User: The target is a transcriptional repressor, or possibly one domain of it, from an unclassified Candidatus Margulisiibacteriota. How does this 86-residue minibinder sit on it?

Target sequence: MIDAKIYFTDFLKEKNLNMTHQREIILDTFLSIEDHLSVDELTMYVRKKDPAVGNATVFRTLKLFVDAGIAQEVTFGLERVRYEHKYGHSHHDHLVCSVCGKCIEAVDPRIEILQKELCTKYEFELVEHKLEIFGICKECNQSKQ

Starting design: LLHLIRVLQAAQAYAQDLRSLIEGTIAAMKARVAAGVADPDNEEDIELREYYEFLLGNLDRAERKVPMLQEMVKEQYPKEVAEANQ

Predicted complex (target, then binder):
Amino acid sequence: MIDAKIYFTDFLKEKNLNMTHQREIILDTFLSIEDHLSVDELTMYVRKKDPAVGNATVFRTLKLFVDAGIAQEVTFGLERVRYEHKYGHSHHDHLVCSVCGKCIEAVDPRIEILQKELCTKYEFELVEHKLEIFGICKECNQSKQ
Amino acid sequence: LLHLIRVLQAAQAYAQDLRSLIEGTIAAMKARVAAGVADPDNEEDIELREYYEFLLGNLDRAERKVPMLQEMVKEQYPKEVAEANQ
């Protein structure tokens, strides 16, 4: 298992940036929470450890996490942009309601198999994927009828 | 029936939250200019600018969806107004 803190420190060095104390606290806090977090929610948790940290700093650090591949940005319709970390769990695909923004985390191992087969067919090395399927949830569809 | 009303209310609350965050971010940027410490290459100013742009993008998206939800609520639930108090 690759240590996320070591990996992020190396990523920052490649960008001529440093692992500041604030960035370390944000990383540790983010990885300790198994949920989708908005900027303001993560800031609330981080401020319990360092009250000087603000939303702008948390946002920039989350952006660095996404660039480093540590986090994935998730947008659910009209809801706040949220972030989830990629360490220690399987990738989940998303079904997103275009009307209300409801998000269902979906897993089907056959999709993973098909993605590998597709990459082999075109001589691609599979590194990662993102799948978001947009539709209309049951509740919103019933409201139309 | 209350589902779309709740979705609309959530979208309106989010847009208001975004406006408040934008105002606070602008105030922080103005304070740094007034104090003579603003610098486009300074990490704090970079953070504020990037967060501001992020909030503007989110607000634009939220503001486009609210009128659509308002029309859906008006069209699909004219009578259900009386029901929210069970």

Reply: All structures and binding changes here are computed predictions, not measurements.

On the binder's second helix, E43, E47 and E50 gather around target R60, while Y51 and F54 lie against a patch including target V39, A56, F59 and V81. Further along, binder K65 and L69 touch the target's L78 loop. On the first helix, Y14 and D17 meet target R80, and H3, L4 and V7 rest near target C100, C140 and S143.

Each step is compared with the parent, meaning the best design so far.

User: How does I46Q compare with the parent in predicted affinity?

Reply: It falls short. Binder I46, on the second helix, only grazes target R60, and with glutamine there is no reliable bound structure. So faint a contact does little to explain the loss.

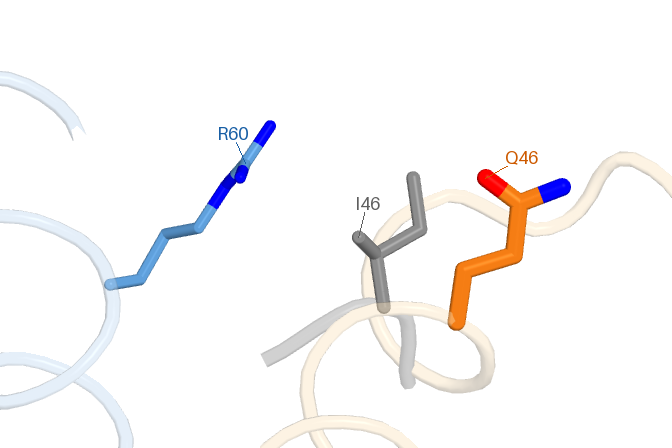
I46Q beside target R60, with the old side chain gray, the new one orange and target residues blue. Here and below, any dashes link polar atoms that lie close in one sampled model; the text goes by what most predictions agree on, which may be fewer bonds.

User: Is the binder predicted to bind better with Y51F?

Reply: No, far worse. Binder Y51 packs against target V39, N55, A56 and F59 and hydrogen-bonds to N55. Phenylalanine keeps the ring but lacks the hydroxyl, and the complex becomes uncertain. That suggests the polar tip matters.

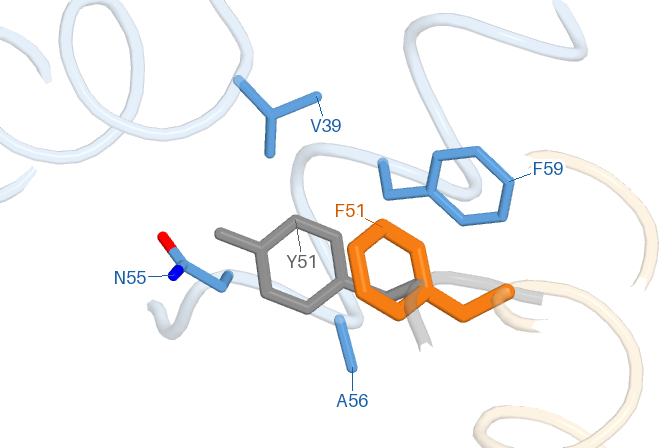
Y51F with target V39, N55, A56 and F59.

User: Any predicted binding penalty from E50K?

Reply: Yes, a large one. Binder E50 forms a salt bridge with target R60, and the lysine variant finds no dependable placement. Reversing the charge probably turns attraction into repulsion.

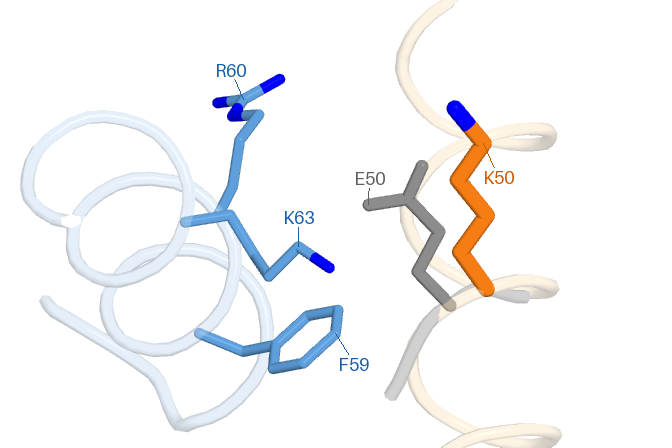
E50K with target F59, R60 and K63.

User: I only have budget for variants expected to improve binding. Does A11K qualify?

Reply: It doesn't; predicted binding drops sharply. Binder A11, on the first helix, just brushes target L78. With lysine the arrangement is unresolved, so it is only a guess that a long, charged side chain crowds this loop.

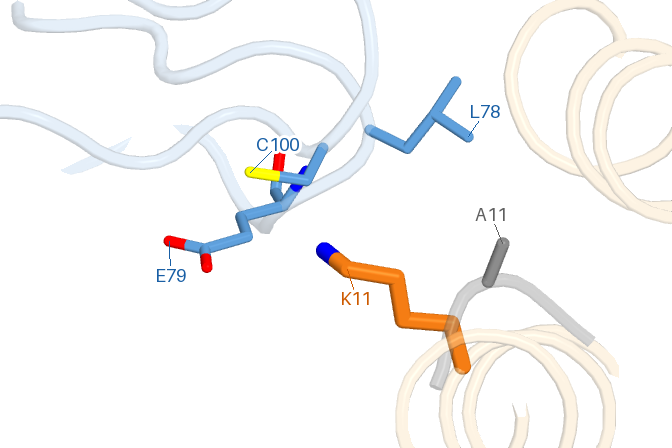
A11K laid onto the parent's pose, with target L78, E79 and C100.

User: Is Y51E predicted to be beneficial, detrimental or neutral?

Reply: Strongly detrimental, with no trustworthy pose. Glutamate can hydrogen-bond, but it removes the ring lying against target V39, A56 and F59 and brings charge to a largely nonpolar patch. Together with Y51F, this suggests the site wants both ring and hydroxyl.

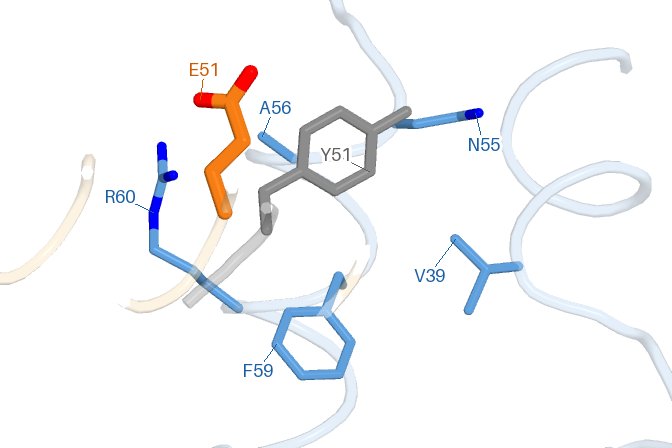
Y51E with target V39, N55, A56, F59 and R60.

User: How does H3D with F54I compare with the parent in predicted affinity?

Reply: It falls far short, and its docking is uncertain. In the parent, binder H3 touches target C100, E139 and C140, while binder F54 meets target F59 and V81. Aspartate might repel E139, and isoleucine might cover less of the hydrophobic patch, but this step cannot separate the two.

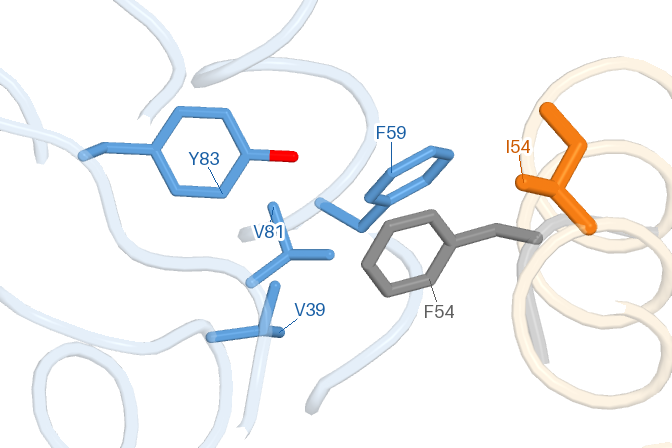
F54I laid onto the parent's pose, with target V39, F59, V81 and Y83.

User: Does E43A give better modelled binding?

Reply: No, much worse. Binder E43, on the second helix, forms salt bridges with target R23 and R60. Alanine can make neither, and no convincing complex emerges. The acid appears to anchor this end of the helix.

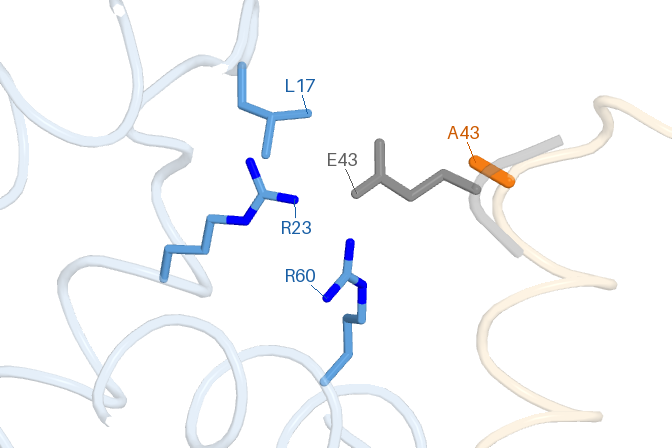
E43A with target L17, R23 and R60.

User: Is there a computed penalty for L48F?

Reply: Yes, a heavy one. Binder L48, also on the second helix, has only a glancing contact with target A56, and the variant has no clear binding position. A bulkier ring might disturb the binder's own packing, but the contacts don't settle it.

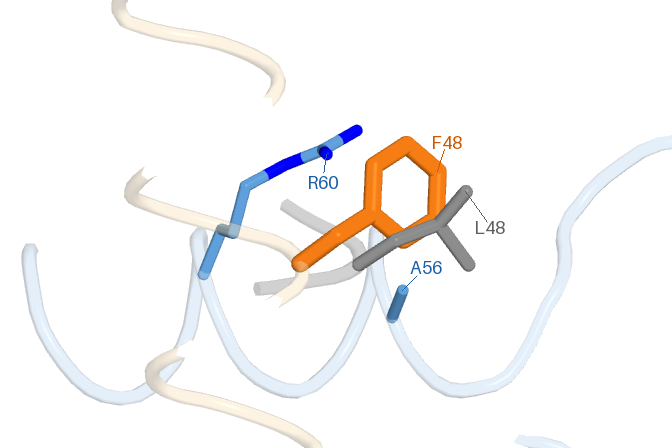
L48F with target A56 and R60.

User: Does D17N with M72L qualify as an expected improvement?

Reply: It doesn't; predicted binding is flat. Binder position 17 trades its salt bridge with target R80 for a hydrogen bond to target D40, while position 72 skims target V99 with either side chain. The polar contacts may offset each other, though neither substitution is assessed alone.

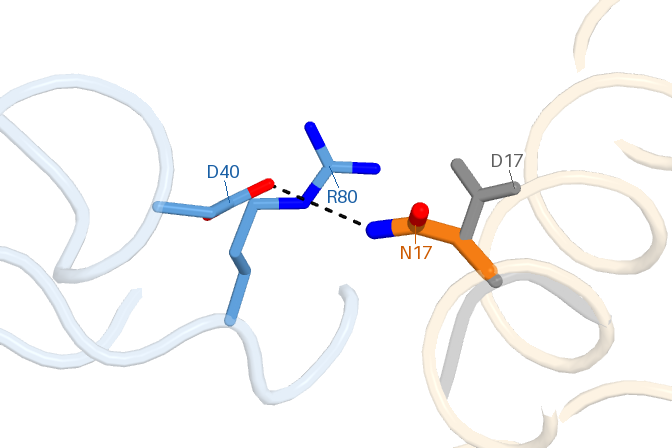
D17N with target D40 and R80.

User: Which label does the prediction give L21K: beneficial, detrimental or neutral?

Reply: Beneficial, so it becomes the parent. Binder L21, on the first helix, hardly reaches target N55, whereas lysine forms a salt bridge with target D40. That charge pairing plausibly drives the gain.

Other contacts shift too. Binder E50 picks up target F59 and K63, binder L69 leaves target L78, and binder D17 loses target R80 and sits near the like-charged D40.

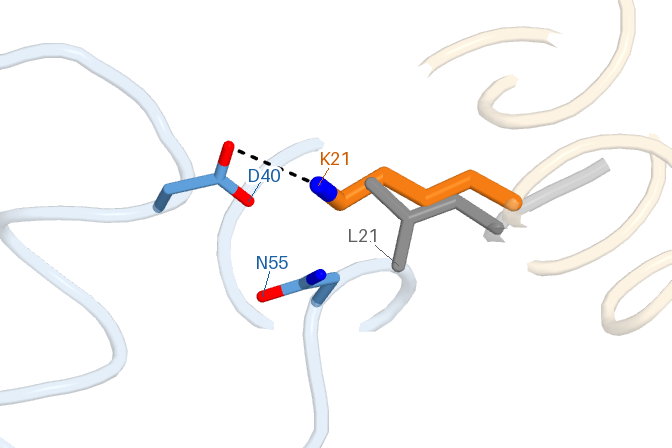
L21K with target D40 and N55.

User: How does Y14W compare with that parent in predicted affinity?

Reply: It outperforms it and is carried forward. In this parent, binder Y14 rests on target R80, while tryptophan spans both E79 and R80. The broader ring probably covers more of the loop, outweighing a lost hydrogen bond from binder K65 to the backbone of target S98.

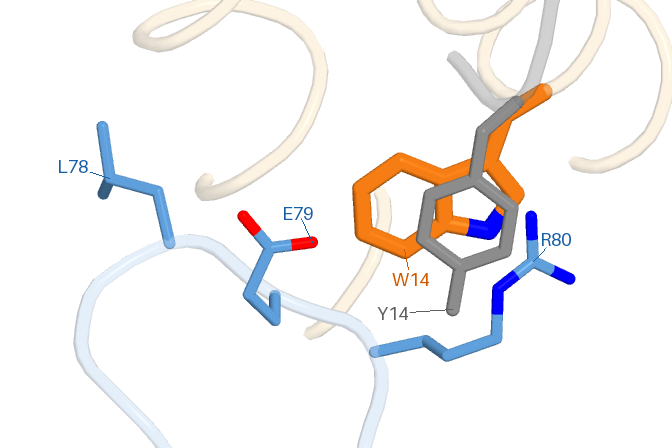
Y14W with target L78, E79 and R80.

User: Is binding predicted to be better with V7L?

Reply: No, about the same, so valine stays. Binder V7 has no consistent target contact in this parent, and leucine reaches target V99 and C100. Extra contact here does not translate into a gain.

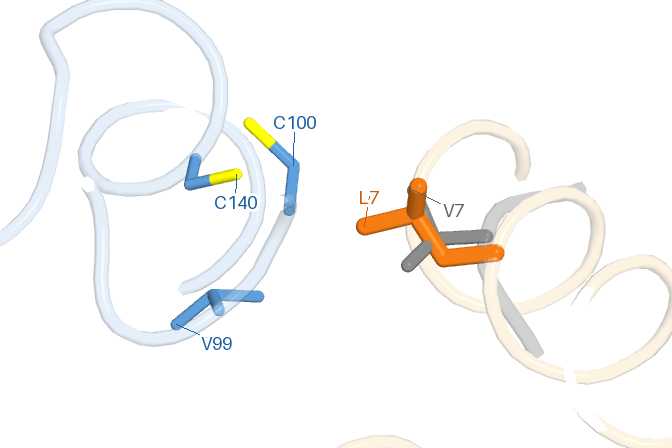
V7L with target V99, C100 and C140, the old binder laid onto the new pose.

User: Any predicted penalty from F54H with K65Q?

Reply: Yes, a large one. Binder F54 packs against target V39, F59 and V81, but the more polar histidine keeps only F59. Glutamine at 65 still touches target L78 and adds a hydrogen bond to its backbone, but loses lysine's salt bridge with target E79.

Binder R61 moves from L78 to form that bridge, binder W14 loses E79 and binder R64 loses L78. Both pairs that replace F54 fare badly, which hints at its importance without isolating it.

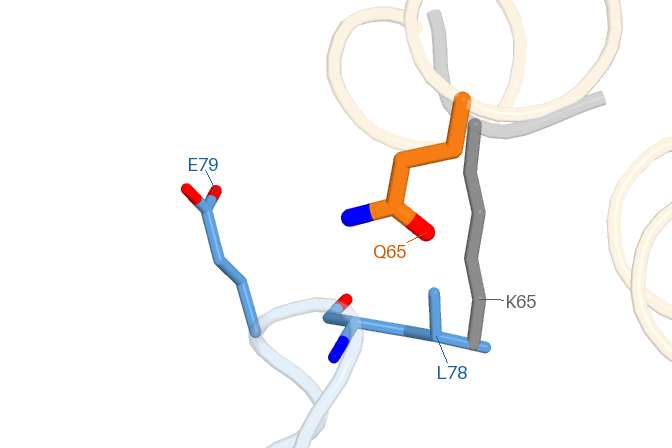
K65Q with target L78 and E79, the old binder laid onto the new pose.

User: Does N58E with D60E earn a place in my budget?

Reply: It does; predicted binding goes up, and the pair joins the parent. Binder N58, on the second helix, barely reaches target R80 and V81. The longer glutamate packs against both and hydrogen-bonds to the V81 backbone. Binder position 60 has no regular target contact either way. The visible change is at 58, but the credit belongs to the pair.

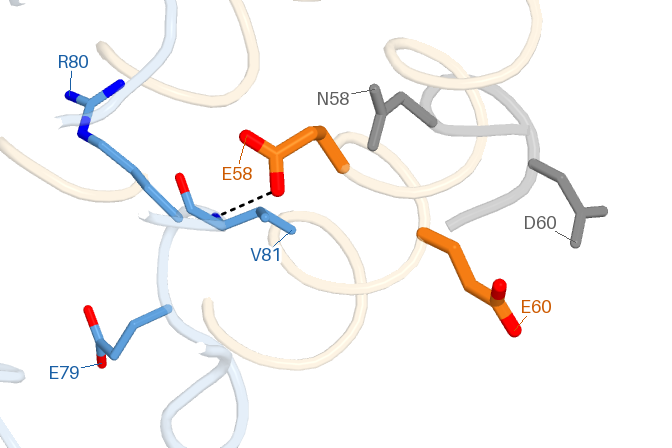
N58E and D60E with target E79, R80 and V81.

User: Is L4M beneficial, detrimental or neutral in the prediction?

Reply: Neutral, so leucine stays. Binder L4 lightly touches target V99 and S143, and flexible methionine settles more fully against them. As with V7L, closer packing at this end of the first helix brings no clear benefit.

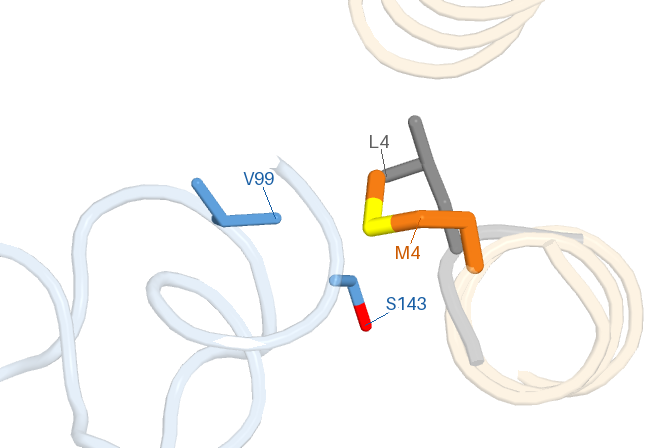
L4M with target V99 and S143.

User: Where does E43V stand against the parent in predicted affinity?

Reply: Far below it. Valine loses both salt bridges, to target R23 and R60, and makes no lasting contact. Binder E47 takes up a salt bridge with R60 but gives up target A56 and T57. Alanine and valine both suffer at 43, pointing to the missing acid as the likely cause.

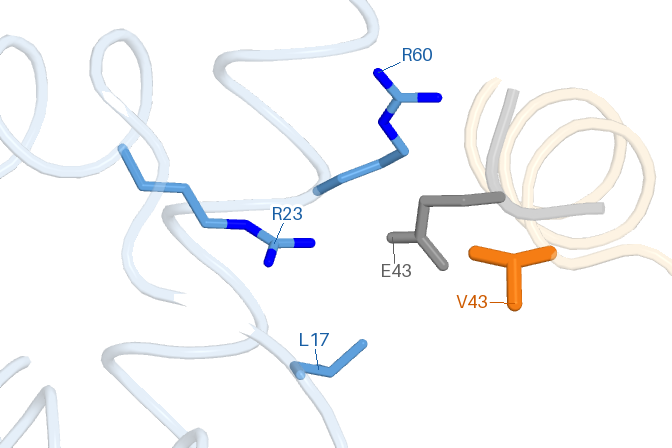
E43V with target L17, R23 and R60.

User: Does M68T improve computed binding?

Reply: No, it stays about the same, and the parent is kept. Binder M68, on the second helix, grazes target L78 and S98. The shorter threonine loses these contacts, and binder L69 loses target V99, suggesting that they contribute little.

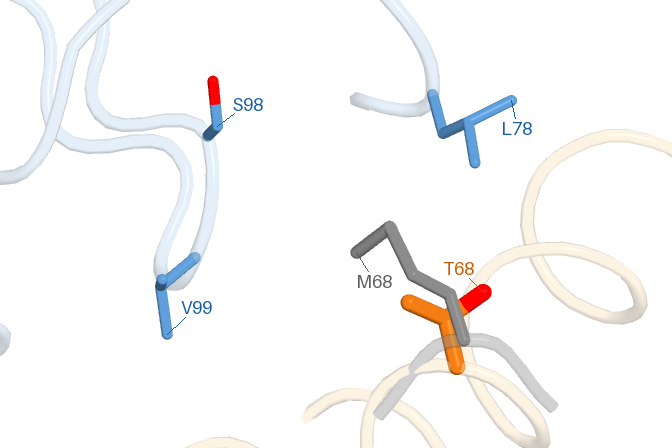
M68T with target L78, S98 and V99.

User: Is any penalty expected from E47T?

Reply: None, and no bonus either, so glutamate stays. Binder E47 packs against target A56, T57 and R60 and hydrogen-bonds to T57. Threonine keeps only A56 and R60, while binder E50 loses target F59 and binder Q76 loses target K144. Neither the negative charge at 47 nor its hydrogen bond seems essential.

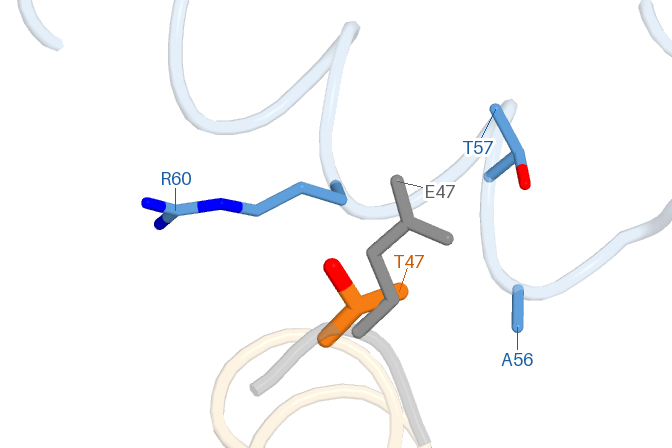
E47T with target A56, T57 and R60.

User: Does E47K qualify as a predicted improvement?

Reply: It doesn't; predicted binding goes down. Lysine retains the contacts with target A56, T57 and R60, including the T57 hydrogen bond. Binder Q76 gains a hydrogen bond to the backbone of target K144, and binder E50 loses target F59, as it does with E47T. Since uncharged threonine is tolerated, the likely problem is positive charge beside R60.

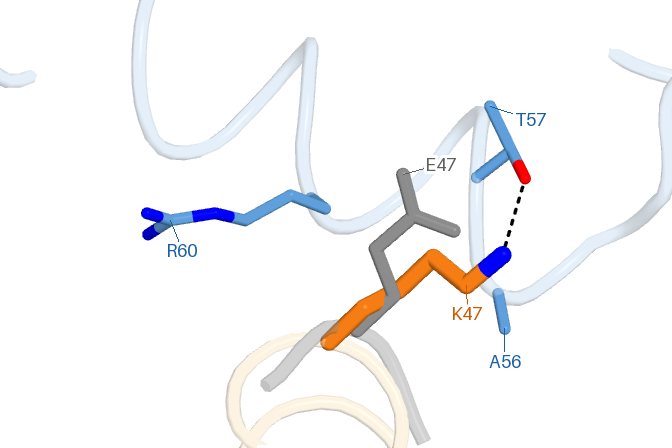
E47K with target A56, T57 and R60.

User: Which design is best overall?

Reply: The one carrying L21K, Y14W, N58E and D60E. Its predicted binding is far better than the starting design's, and its interface is modelled with confidence.

Final design: LLHLIRVLQAAQAWAQDLRSKIEGTIAAMKARVAAGVADPDNEEDIELREYYEFLLGELERAERKVPMLQEMVKEQYPKEVAEANQ

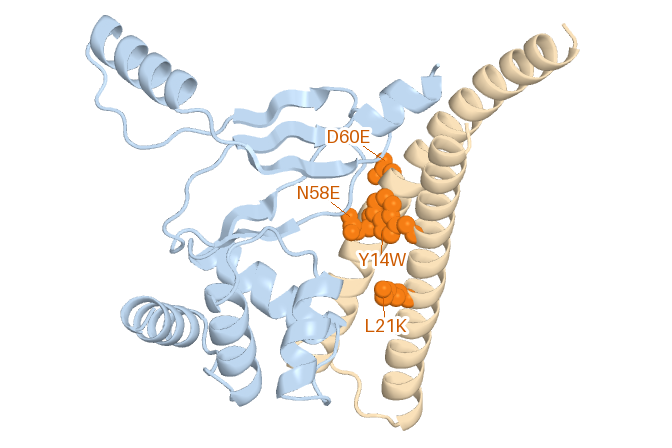
The whole final complex, with the target pale blue, the binder pale orange and side chains that differ from the start as orange spheres.

User: So what does this target want from a binder?

Reply: The predictions favor acids at binder positions 43 and 50, facing the basic cluster of target R23, R60 and K63. Position 47 accepts glutamate or threonine. Next to these, they favor tyrosine at 51, with its ring on target A56 and F59 and a hydrogen bond to N55. Phenylalanine at 54 covers target V39, F59 and V81, though the evidence for it comes only from paired substitutions.

They also favor lysine at 21 opposite target D40, tryptophan at 14 over target E79 and R80, and glutamate at 58 against target R80 and V81, the last supported only together with D60E. The substitutions tried at 4, 7 and 68 make little difference.

The predictions argue against removing the acid at 43, placing lysine at 47 or 50, or stripping the ring or hydroxyl from 51. They also favor keeping A11, I46 and L48, where replacements are costly even though the original side chains barely meet the target in the starting design.